Interviewer: The target is a bacterial DnaJ domain-containing protein: MHTVKLNGKEIKLFRDEVASHQKLAELIRKAERKCLRQLNLEDSATKAEIKARFKDLVKRHHPDLNRGDRRSEDKLREVIQAYNYLKQAGLV

The starting nanobody, numbered sequentially, is: QVQLQESGGGLVQAGGSLRLSCAASGSISIGYAAGWYRQAPGKQREFVAISVMEFAFYAGSVKGRFTISRDNAKNTVYLQMNSLEPEDTAVYYCNVLDPRGNYWGQGTQVTVSA

Predicted starting complex, target first:
């Protein structure tokens, strides 16, 4: 079993899995960028900016302010999912 | 310590279908990156599928036949395997990457008979 680094993380791989490593890294970077875009942020956003934008978007799309609006409910779900992904990635 | 439990393997005839499940337990989350690999007797373990959010990537030999999916509420990743061929016979391993590490299940056997 090999230990390799992927976006700063150590990952243990069987010897035959190295070829998929680049593709995994590409998909993770794509997901992180999408999450930042869903929060209307650039790739250079800081942890503080991500947290602040999340709080603002949750407030704007909260059910108390958007009674029965399905688009706001869908947006809120997307914002929460994006933030949770960025948190798991260590960017928040 | 391994905290991934694969299930859903078994014996199936060519052309059949199976659905594999991988339930992650404890503090391990399937939400960052999760995938499936397989190893046939006498062969190297090979990539099958990766799921990262809505994005998925498949090995060429399974594309169009296999579908990876997730249920984040159940912390479970799935592999729907359709149009199975004898060449799909292998031990299938779940793989989960989260902030604390890269985790593997112990595997589930899939056997496809002609």
């Amino acid at each position: 079993m090999h230990t390799v680094k992927l976006n700063g993380k150590e990952i243990k791989l069987f010897r035959d899995e190295v070829a998929s490593h680049q593709k995994l890294a590409e998909l993770i970077r794509k997901a992180e960028r999408k999450c930042l875009r869903q929060l209307n942020l650039e790739d250079s956003a800081t942890k503080a900016e991500i947290k602040a934008r999340f709080k603002d978007l949750v407030k704007r799309h909260h059910p108390d302010l958007n009674r029965g609006d399905r688009r706001s409910e869908d947006k809120l779900r997307e914002v929460i999912q994006a933030y949770n992904y960025l948190k798991q990635a260590g960017l928040v | 310590q391994v905290q991934l439990q694969e299930s859903g393997g078994g014996l199936v005839q060519a052309g059949g279908s199976l659905r594999l499940s991988c339930a992650a337990s404890g503090s391990i989350s399937i939400g960052y990156a999760a995938g499936w690999y397989r190893q046939a007797p006498g062969k190297q373990r090979e990539f099958v599928a990766i799921s990262v959010m809505e994005f998925a990537f498949y090995a060429g030999s399974v594309k169009g036949r296999f579908t990876i999916s997730r249920d984040n509420a159940k912390n479970t990743v799935y592999l729907q395997m359709n149009s199975l061929e004898p060449e799909d016979t292998a031990v299938y391993y779940c793989n989960v990457l989260d902030p604390r590490g890269n985790y593997w299940g112990q595997g589930t056997q899939v056997t496809v008979s002609a």

Designer: All structures and outcomes here are computed predictions, not measurements.

Interviewer: What does Phe57→Asp do in CDR2?

Designer: It scores above the start and becomes the parent. Phe57 only rests against target Lys23, while Asp57 adds a salt bridge, which may outweigh having target Glu26 nearby. The pose also shifts, pairing binder Arg45 with target Asp16.

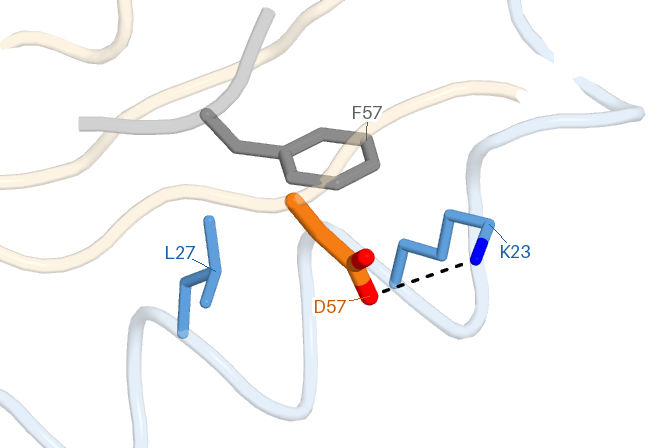
Phe57→Asp beside target Lys23 and Leu27, with the old side chain gray, the new orange and target residues blue. Dashes in these pictures mark polar contacts in a single prediction; the text goes by what most predictions agree on, which may be fewer bonds.

Interviewer: And Gly101→Arg in CDR3?

Designer: It scores level with the parent, which stays. Glycine grazes target Ile11, and arginine finds no lasting partner for its charge.

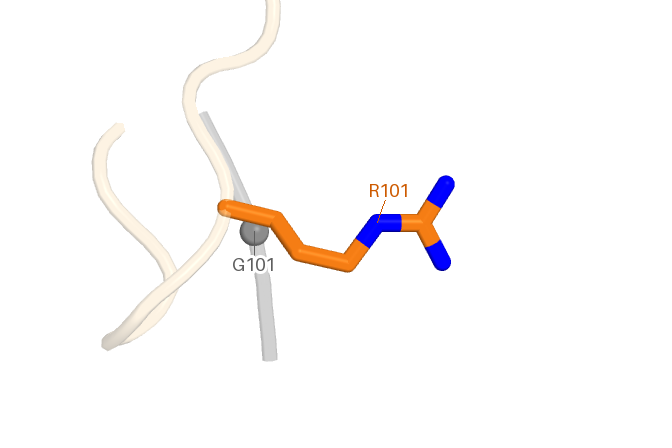
Gly101→Arg, with the old binder overlaid on the new pose.

Interviewer: What about Ser51→His + Asp57→Val + Asn95→Ser + Pro99→Tyr?

Designer: That falls far below the parent, with no reliable pose. Valine cannot keep the salt bridge to target Lys23, and Asn95's hydrogen bond to target Glu17 is at risk, but no single cause can be identified.

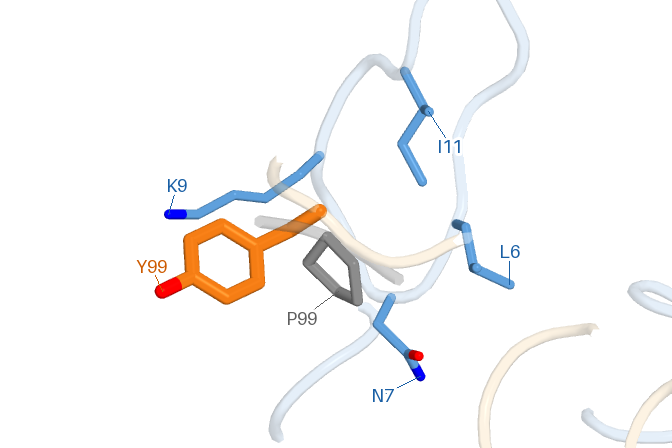
Pro99→Tyr overlaid on the parent's pose, near target Leu6, Asn7, Lys9 and Ile11.

Interviewer: Next is Gly31→Ala + Asp57→Phe + Pro99→Arg + Asn102→Ser.

Designer: It also scores far below, and cannot be placed with confidence. It removes Asp57's charge and replaces Asn102, which hydrogen-bonds to target Glu17 and the Lys12 backbone. Any of the replacements could contribute.

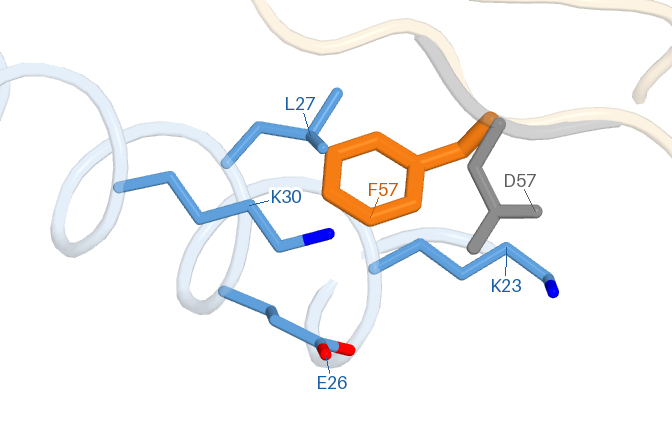
Asp57→Phe overlaid on the parent's pose, near target Lys23, Glu26, Leu27 and Lys30.

Interviewer: How does Phe55→Ser + Pro99→Ser fare?

Designer: Far below the parent, again without a dependable pose. Phe55 covers target Lys30, Ala31 and Lys34, and Pro99 lies against target Leu6, Asn7 and Lys9. Small, polar serines probably supply too little nonpolar surface at one or both sites.

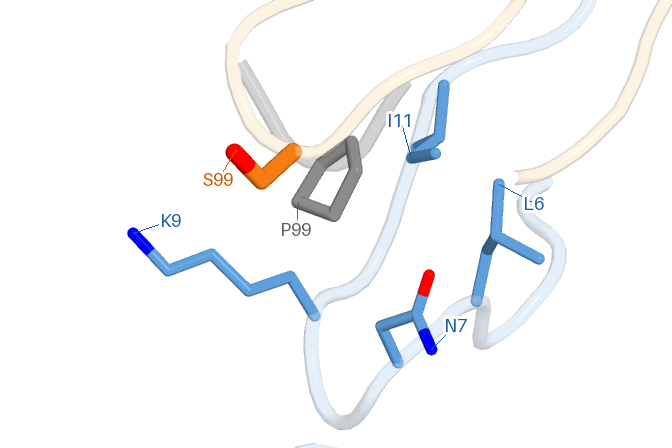
Pro99→Ser overlaid on the parent's pose, near target Leu6, Asn7, Lys9 and Ile11.

Interviewer: What happens with Gly31→Tyr in CDR1?

Designer: It scores below the parent. Where glycine hardly reaches the target, tyrosine meets Asn84, Tyr85 and Gln88 and hydrogen-bonds to the Gln81 backbone. However, binder Asn102 loses its bond to target Glu17, and Leu97 leaves target Leu13, so distant losses may cancel the local gain.

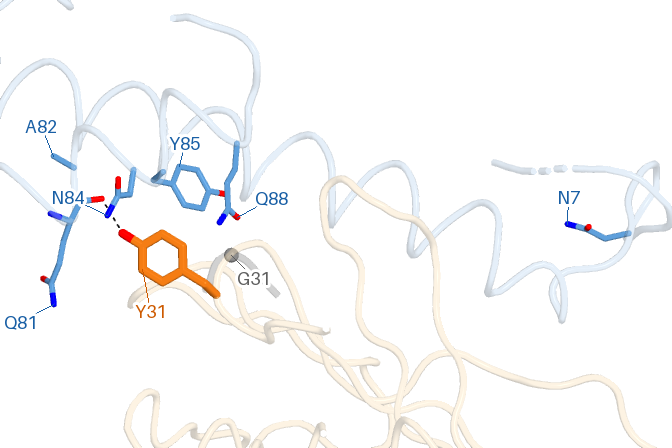
Gly31→Tyr beside target Gln81, Asn84, Tyr85 and Gln88.

Interviewer: And the smaller Gly31→Ala?

Designer: That too comes in below. Alanine merely brushes target Tyr85. Binder Tyr32 gains contacts, but Arg45 loses its salt bridge to target Asp16, so the cost may again lie elsewhere.

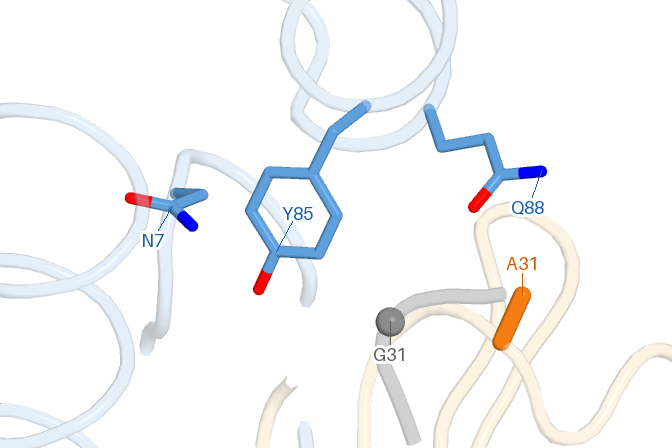
Gly31→Ala near target Asn7, Tyr85 and Gln88.

Interviewer: What of Ser29→Val + Ala33→Thr + Asp57→Glu + Tyr58→Met?

Designer: The variant scores far below the parent. Glu57 keeps the salt bridge to target Lys23 and reaches Leu27, but Val29 and Met58 hold nothing steadily, and Thr33 makes only glancing contact. The pose shifts, breaking binder Arg45's pairing with target Asp16. Keeping the charge at 57 evidently isn't enough.

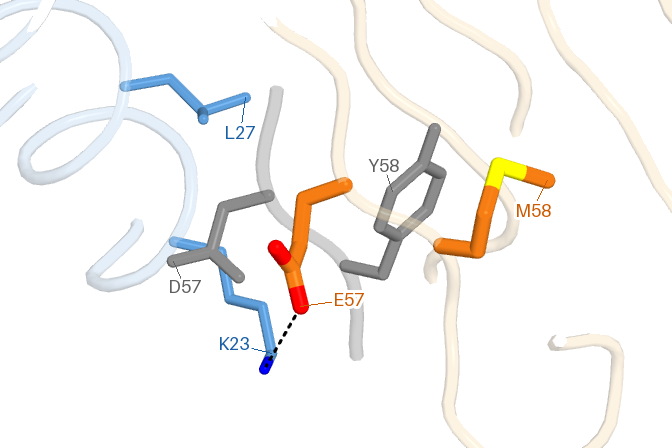
Asp57→Glu + Tyr58→Met near target Lys23 and Leu27.

Interviewer: Then Tyr32→Ile + Met53→Leu?

Designer: It lands below the parent. Ile32 engages target Leu6, Tyr85, Gln88 and Ala89, more than Tyr32 does in this parent. Yet branched Leu53 misses target Lys34, which methionine reaches, and binder Phe47 leaves target Lys23. Those losses may dominate.

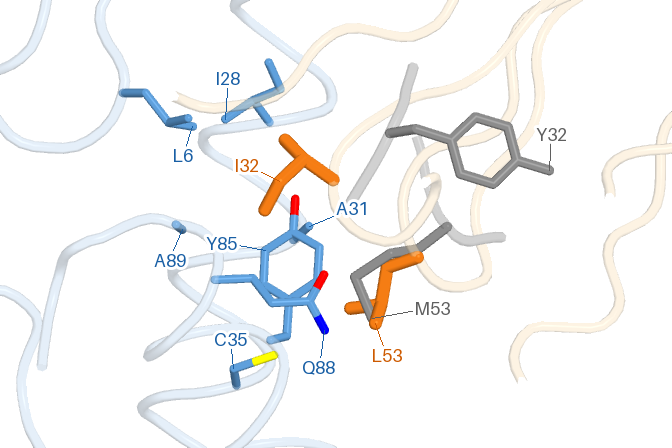
Tyr32→Ile + Met53→Leu among target Leu6, Ala31, Cys35, Tyr85, Gln88 and Ala89.

Interviewer: What does Gly31→Tyr + Tyr32→Trp give?

Designer: A score about equal to the parent's, so neither is kept. Tyr31 again meets target Asn84, Tyr85 and Gln88, while Trp32 settles against target Leu6 and Asn7. Since Tyr31 alone scores below, the larger ring at 32 seems to compensate.

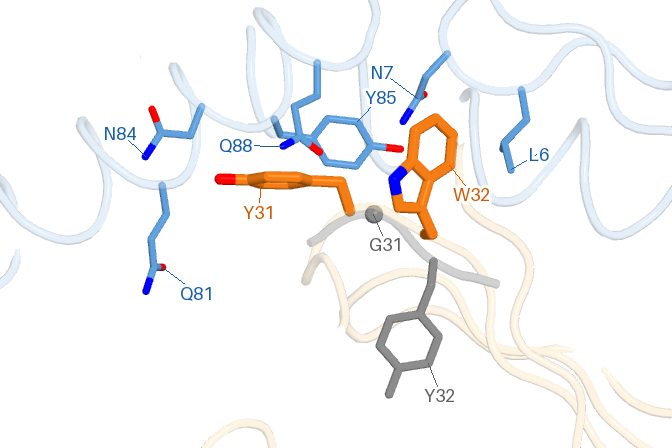
Gly31→Tyr + Tyr32→Trp beside target Leu6, Asn7, Asn84, Tyr85 and Gln88.

Interviewer: How about Met53→Tyr + Pro99→Arg?

Designer: This scores above the parent and takes its place. Tyr53 retains methionine's contacts with target Ala31, Lys34, Cys35 and Tyr85, extends to Gln81 and Ala82, and hydrogen-bonds to Gln38. A ring with a polar tip plausibly suits this partly nonpolar patch between helices.

Arg99 trades proline's contacts for target Gln88 and Gly90, plus a backbone hydrogen bond to Lys9. The pose shifts, bringing binder Tyr32 against target Ile28 and Tyr85. Neither replacement can take sole credit.

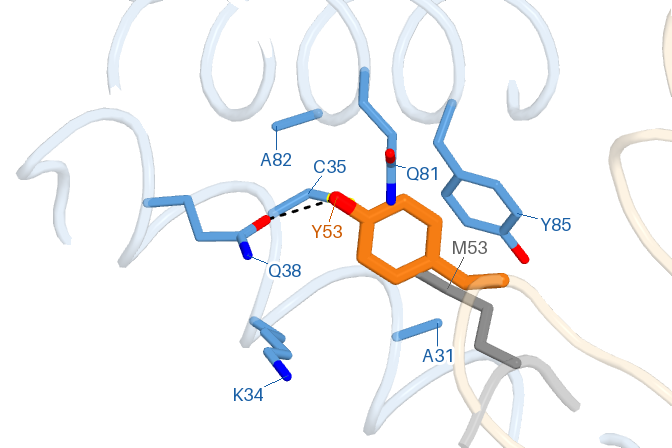
Met53→Tyr among target Ala31, Lys34, Cys35, Gln38, Gln81, Ala82 and Tyr85.

Interviewer: From there, Phe55→Tyr + Asn102→Arg?

Designer: The score is essentially unchanged, and the parent stays. Tyr55 still covers target Lys30 and Ala31 but lets go of Lys34. Arg102 turns a marginal contact into a salt bridge with target Glu17, without a net predicted benefit.

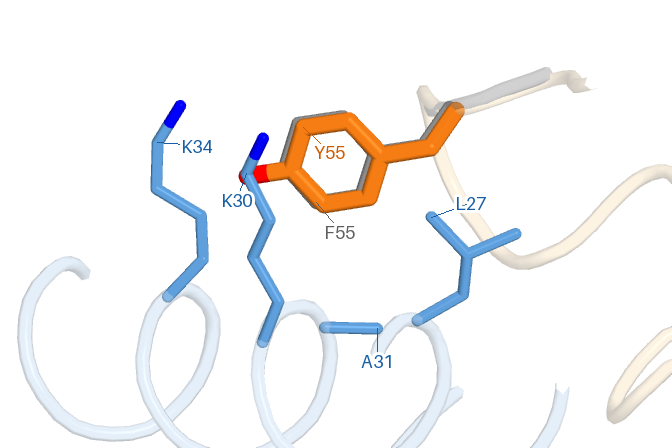
Phe55→Tyr beside target Leu27, Lys30, Ala31 and Lys34.

Interviewer: And Phe55→Thr + Asp98→Pro + Arg99→Tyr + Asn102→Ser?

Designer: Far below the parent. Thr55 gives up the ring's cover of the target helix and only skims Leu27. Tyr99 touches target Lys9, Ala89 and Gly90 but lacks the backbone hydrogen bond. Pro98 and Ser102 offer little contact, and proline may also constrain the loop.

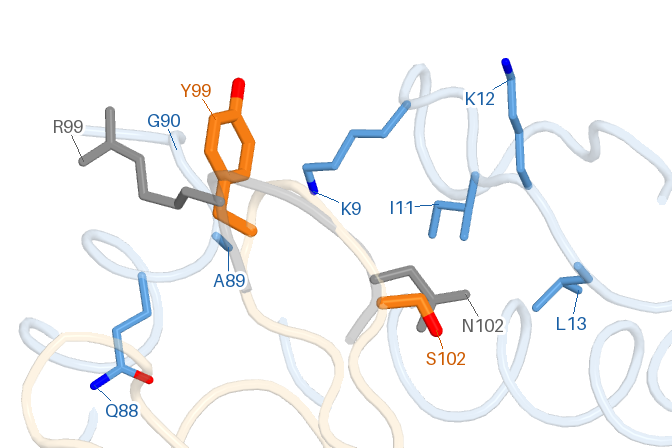
Arg99→Tyr + Asn102→Ser near target Lys9, Ile11, Lys12, Ala89 and Gly90.

Interviewer: What comes of Tyr53→Glu + Tyr58→Val?

Designer: It scores below the parent and adopts a different pose. Glu53 abandons tyrosine's patch for target Phe54, Tyr83 and Asn84, forming a salt bridge with Lys87, while Val58 loses a faint contact with target Lys23. The original patch probably accommodates a carboxylate poorly.

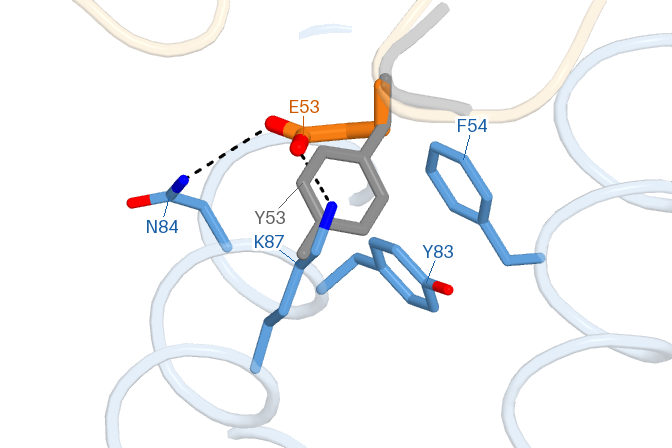
Tyr53→Glu near target Phe54, Tyr83, Asn84 and Lys87, with the old binder overlaid on the new pose.

Interviewer: What about Tyr32→Leu + Phe55→Leu + Asp57→Trp + Arg99→Gly?

Designer: Its score is below the parent's. Leu32 loses target Gln88, and Leu55 loses target Lys34. Trp57 lies along target Lys23 and Leu27 without a salt bridge, and Gly99 drops the hydrogen bond to target Lys9. Gains elsewhere apparently cannot cover these losses.

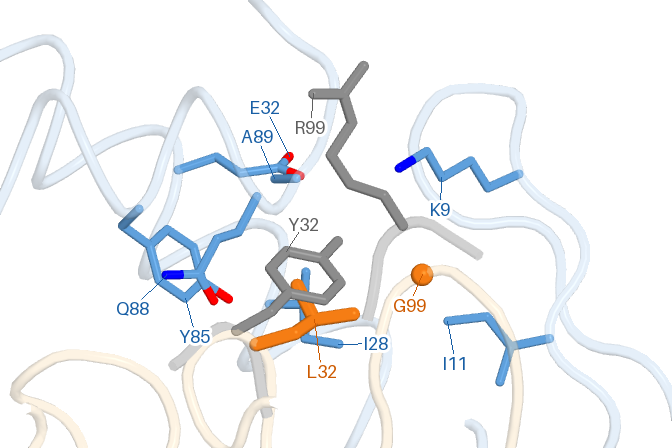
Tyr32→Leu + Arg99→Gly near target Lys9, Ile28, Tyr85, Gln88 and Ala89.

Interviewer: How does Gly31→Leu + Asn102→Ser do?

Designer: It scores on a par with the parent and isn't kept. Leu31 gains firmer contact with target Gln88, but binder Tyr32 loses its backbone bond to that residue, and Tyr37 its bond to target Ser20. Position 102 remains peripheral.

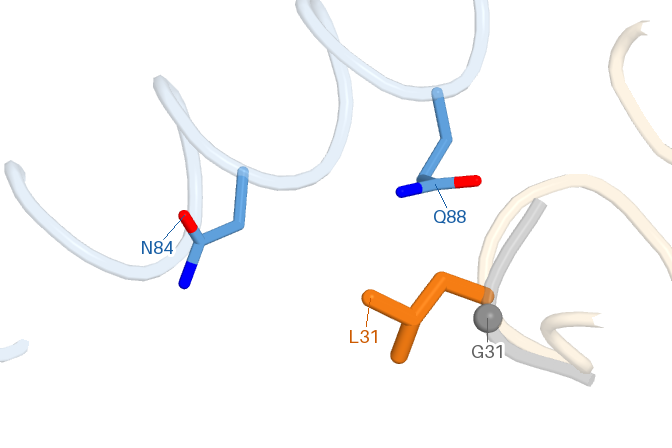
Gly31→Leu beside target Asn84 and Gln88.

Interviewer: And Gly31→Leu + Ile50→Leu + Phe55→Tyr + Asp98→Ser?

Designer: That scores above the parent, and all four carry forward. Leu50 keeps target Leu24 and adds Leu27, a good nonpolar match. Ser98 sheds an unpaired charge and grazes target Lys9. Leu31 meets target Gln88, and Tyr55 covers target Lys30 and Ala31. Those last two appear in earlier level trials, which points toward Leu50 or Ser98, though neither is tested alone.

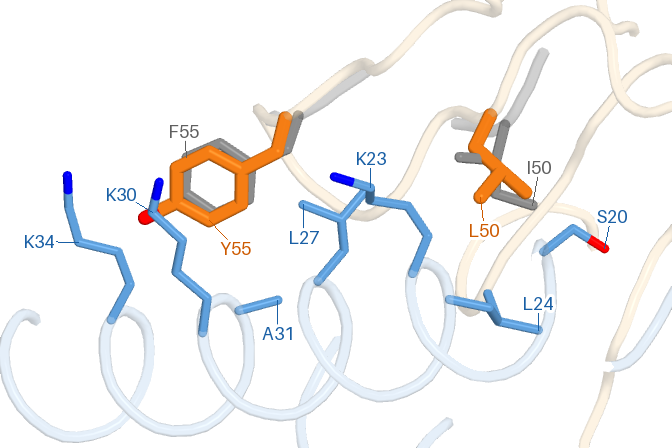
Ile50→Leu + Phe55→Tyr beside target Leu24, Leu27, Lys30 and Ala31.

Interviewer: What does Ile28→Val + Asn102→Ser change?

Designer: The score hardly moves, so the parent stands. Neither side chain at 28 holds the target, and Ser102, like asparagine, stays at the fringe near target Ile11.

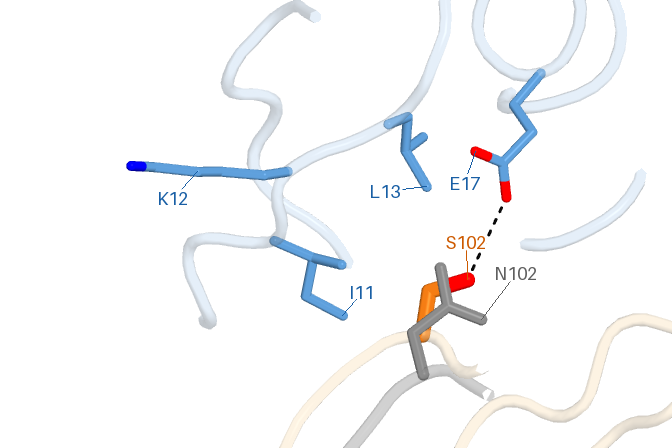
Asn102→Ser near target Ile11, Lys12, Leu13 and Glu17.

Interviewer: Which design is best overall?

Designer: The one carrying Gly31→Leu + Ile50→Leu + Met53→Tyr + Phe55→Tyr + Phe57→Asp + Asp98→Ser + Pro99→Arg. It scores far above the start, with a confidently predicted interface: QVQLQESGGGLVQAGGSLRLSCAASGSISILYAAGWYRQAPGKQREFVALSVYEYADYAGSVKGRFTISRDNAKNTVYLQMNSLEPEDTAVYYCNVLSRRGNYWGQGTQVTVSA

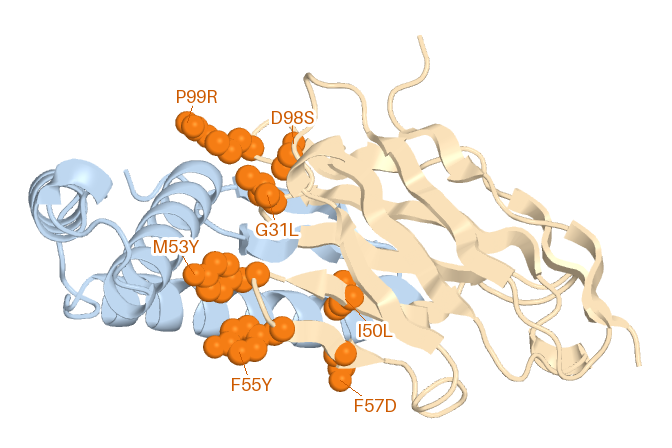
The final complex, with the target pale blue, the binder pale orange and side chains that differ from the start as orange spheres.

Interviewer: So what does this target want from a binder?

Designer: The predictions favor a CDR2 that covers the target helix from Lys23 to Gln38. That means aliphatic residues at binder positions 50 and 52 against target Leu24, Leu27 and Ile28, tyrosine at 53 reaching Gln38 and Tyr85, and an aromatic ring at 55 over Lys30 and Ala31. Binder Glu54 pairs with target Lys34. Aspartate is favored at 57 beside target Lys23, although its salt bridge is not evident in the final model.

Outside CDR2, binder Tyr32 lies against target Ile28, Tyr85, Gln88 and Ala89, Leu97 meets target Ile11, and Arg99 reaches target Gln88 while its backbone bonds to Lys9. Framework residues Gln44, Phe47 and Trp104 support the interface at target Asp16, Ser20 and Glu17.

Combinations that put a small polar residue at 55, put glutamate at 53 or remove the charge at 57 all score below their parents, so these look best avoided. Arginine at 101 or 102 brings no evident gain, and an added contact, as with tyrosine at 31, can come with losses across the interface.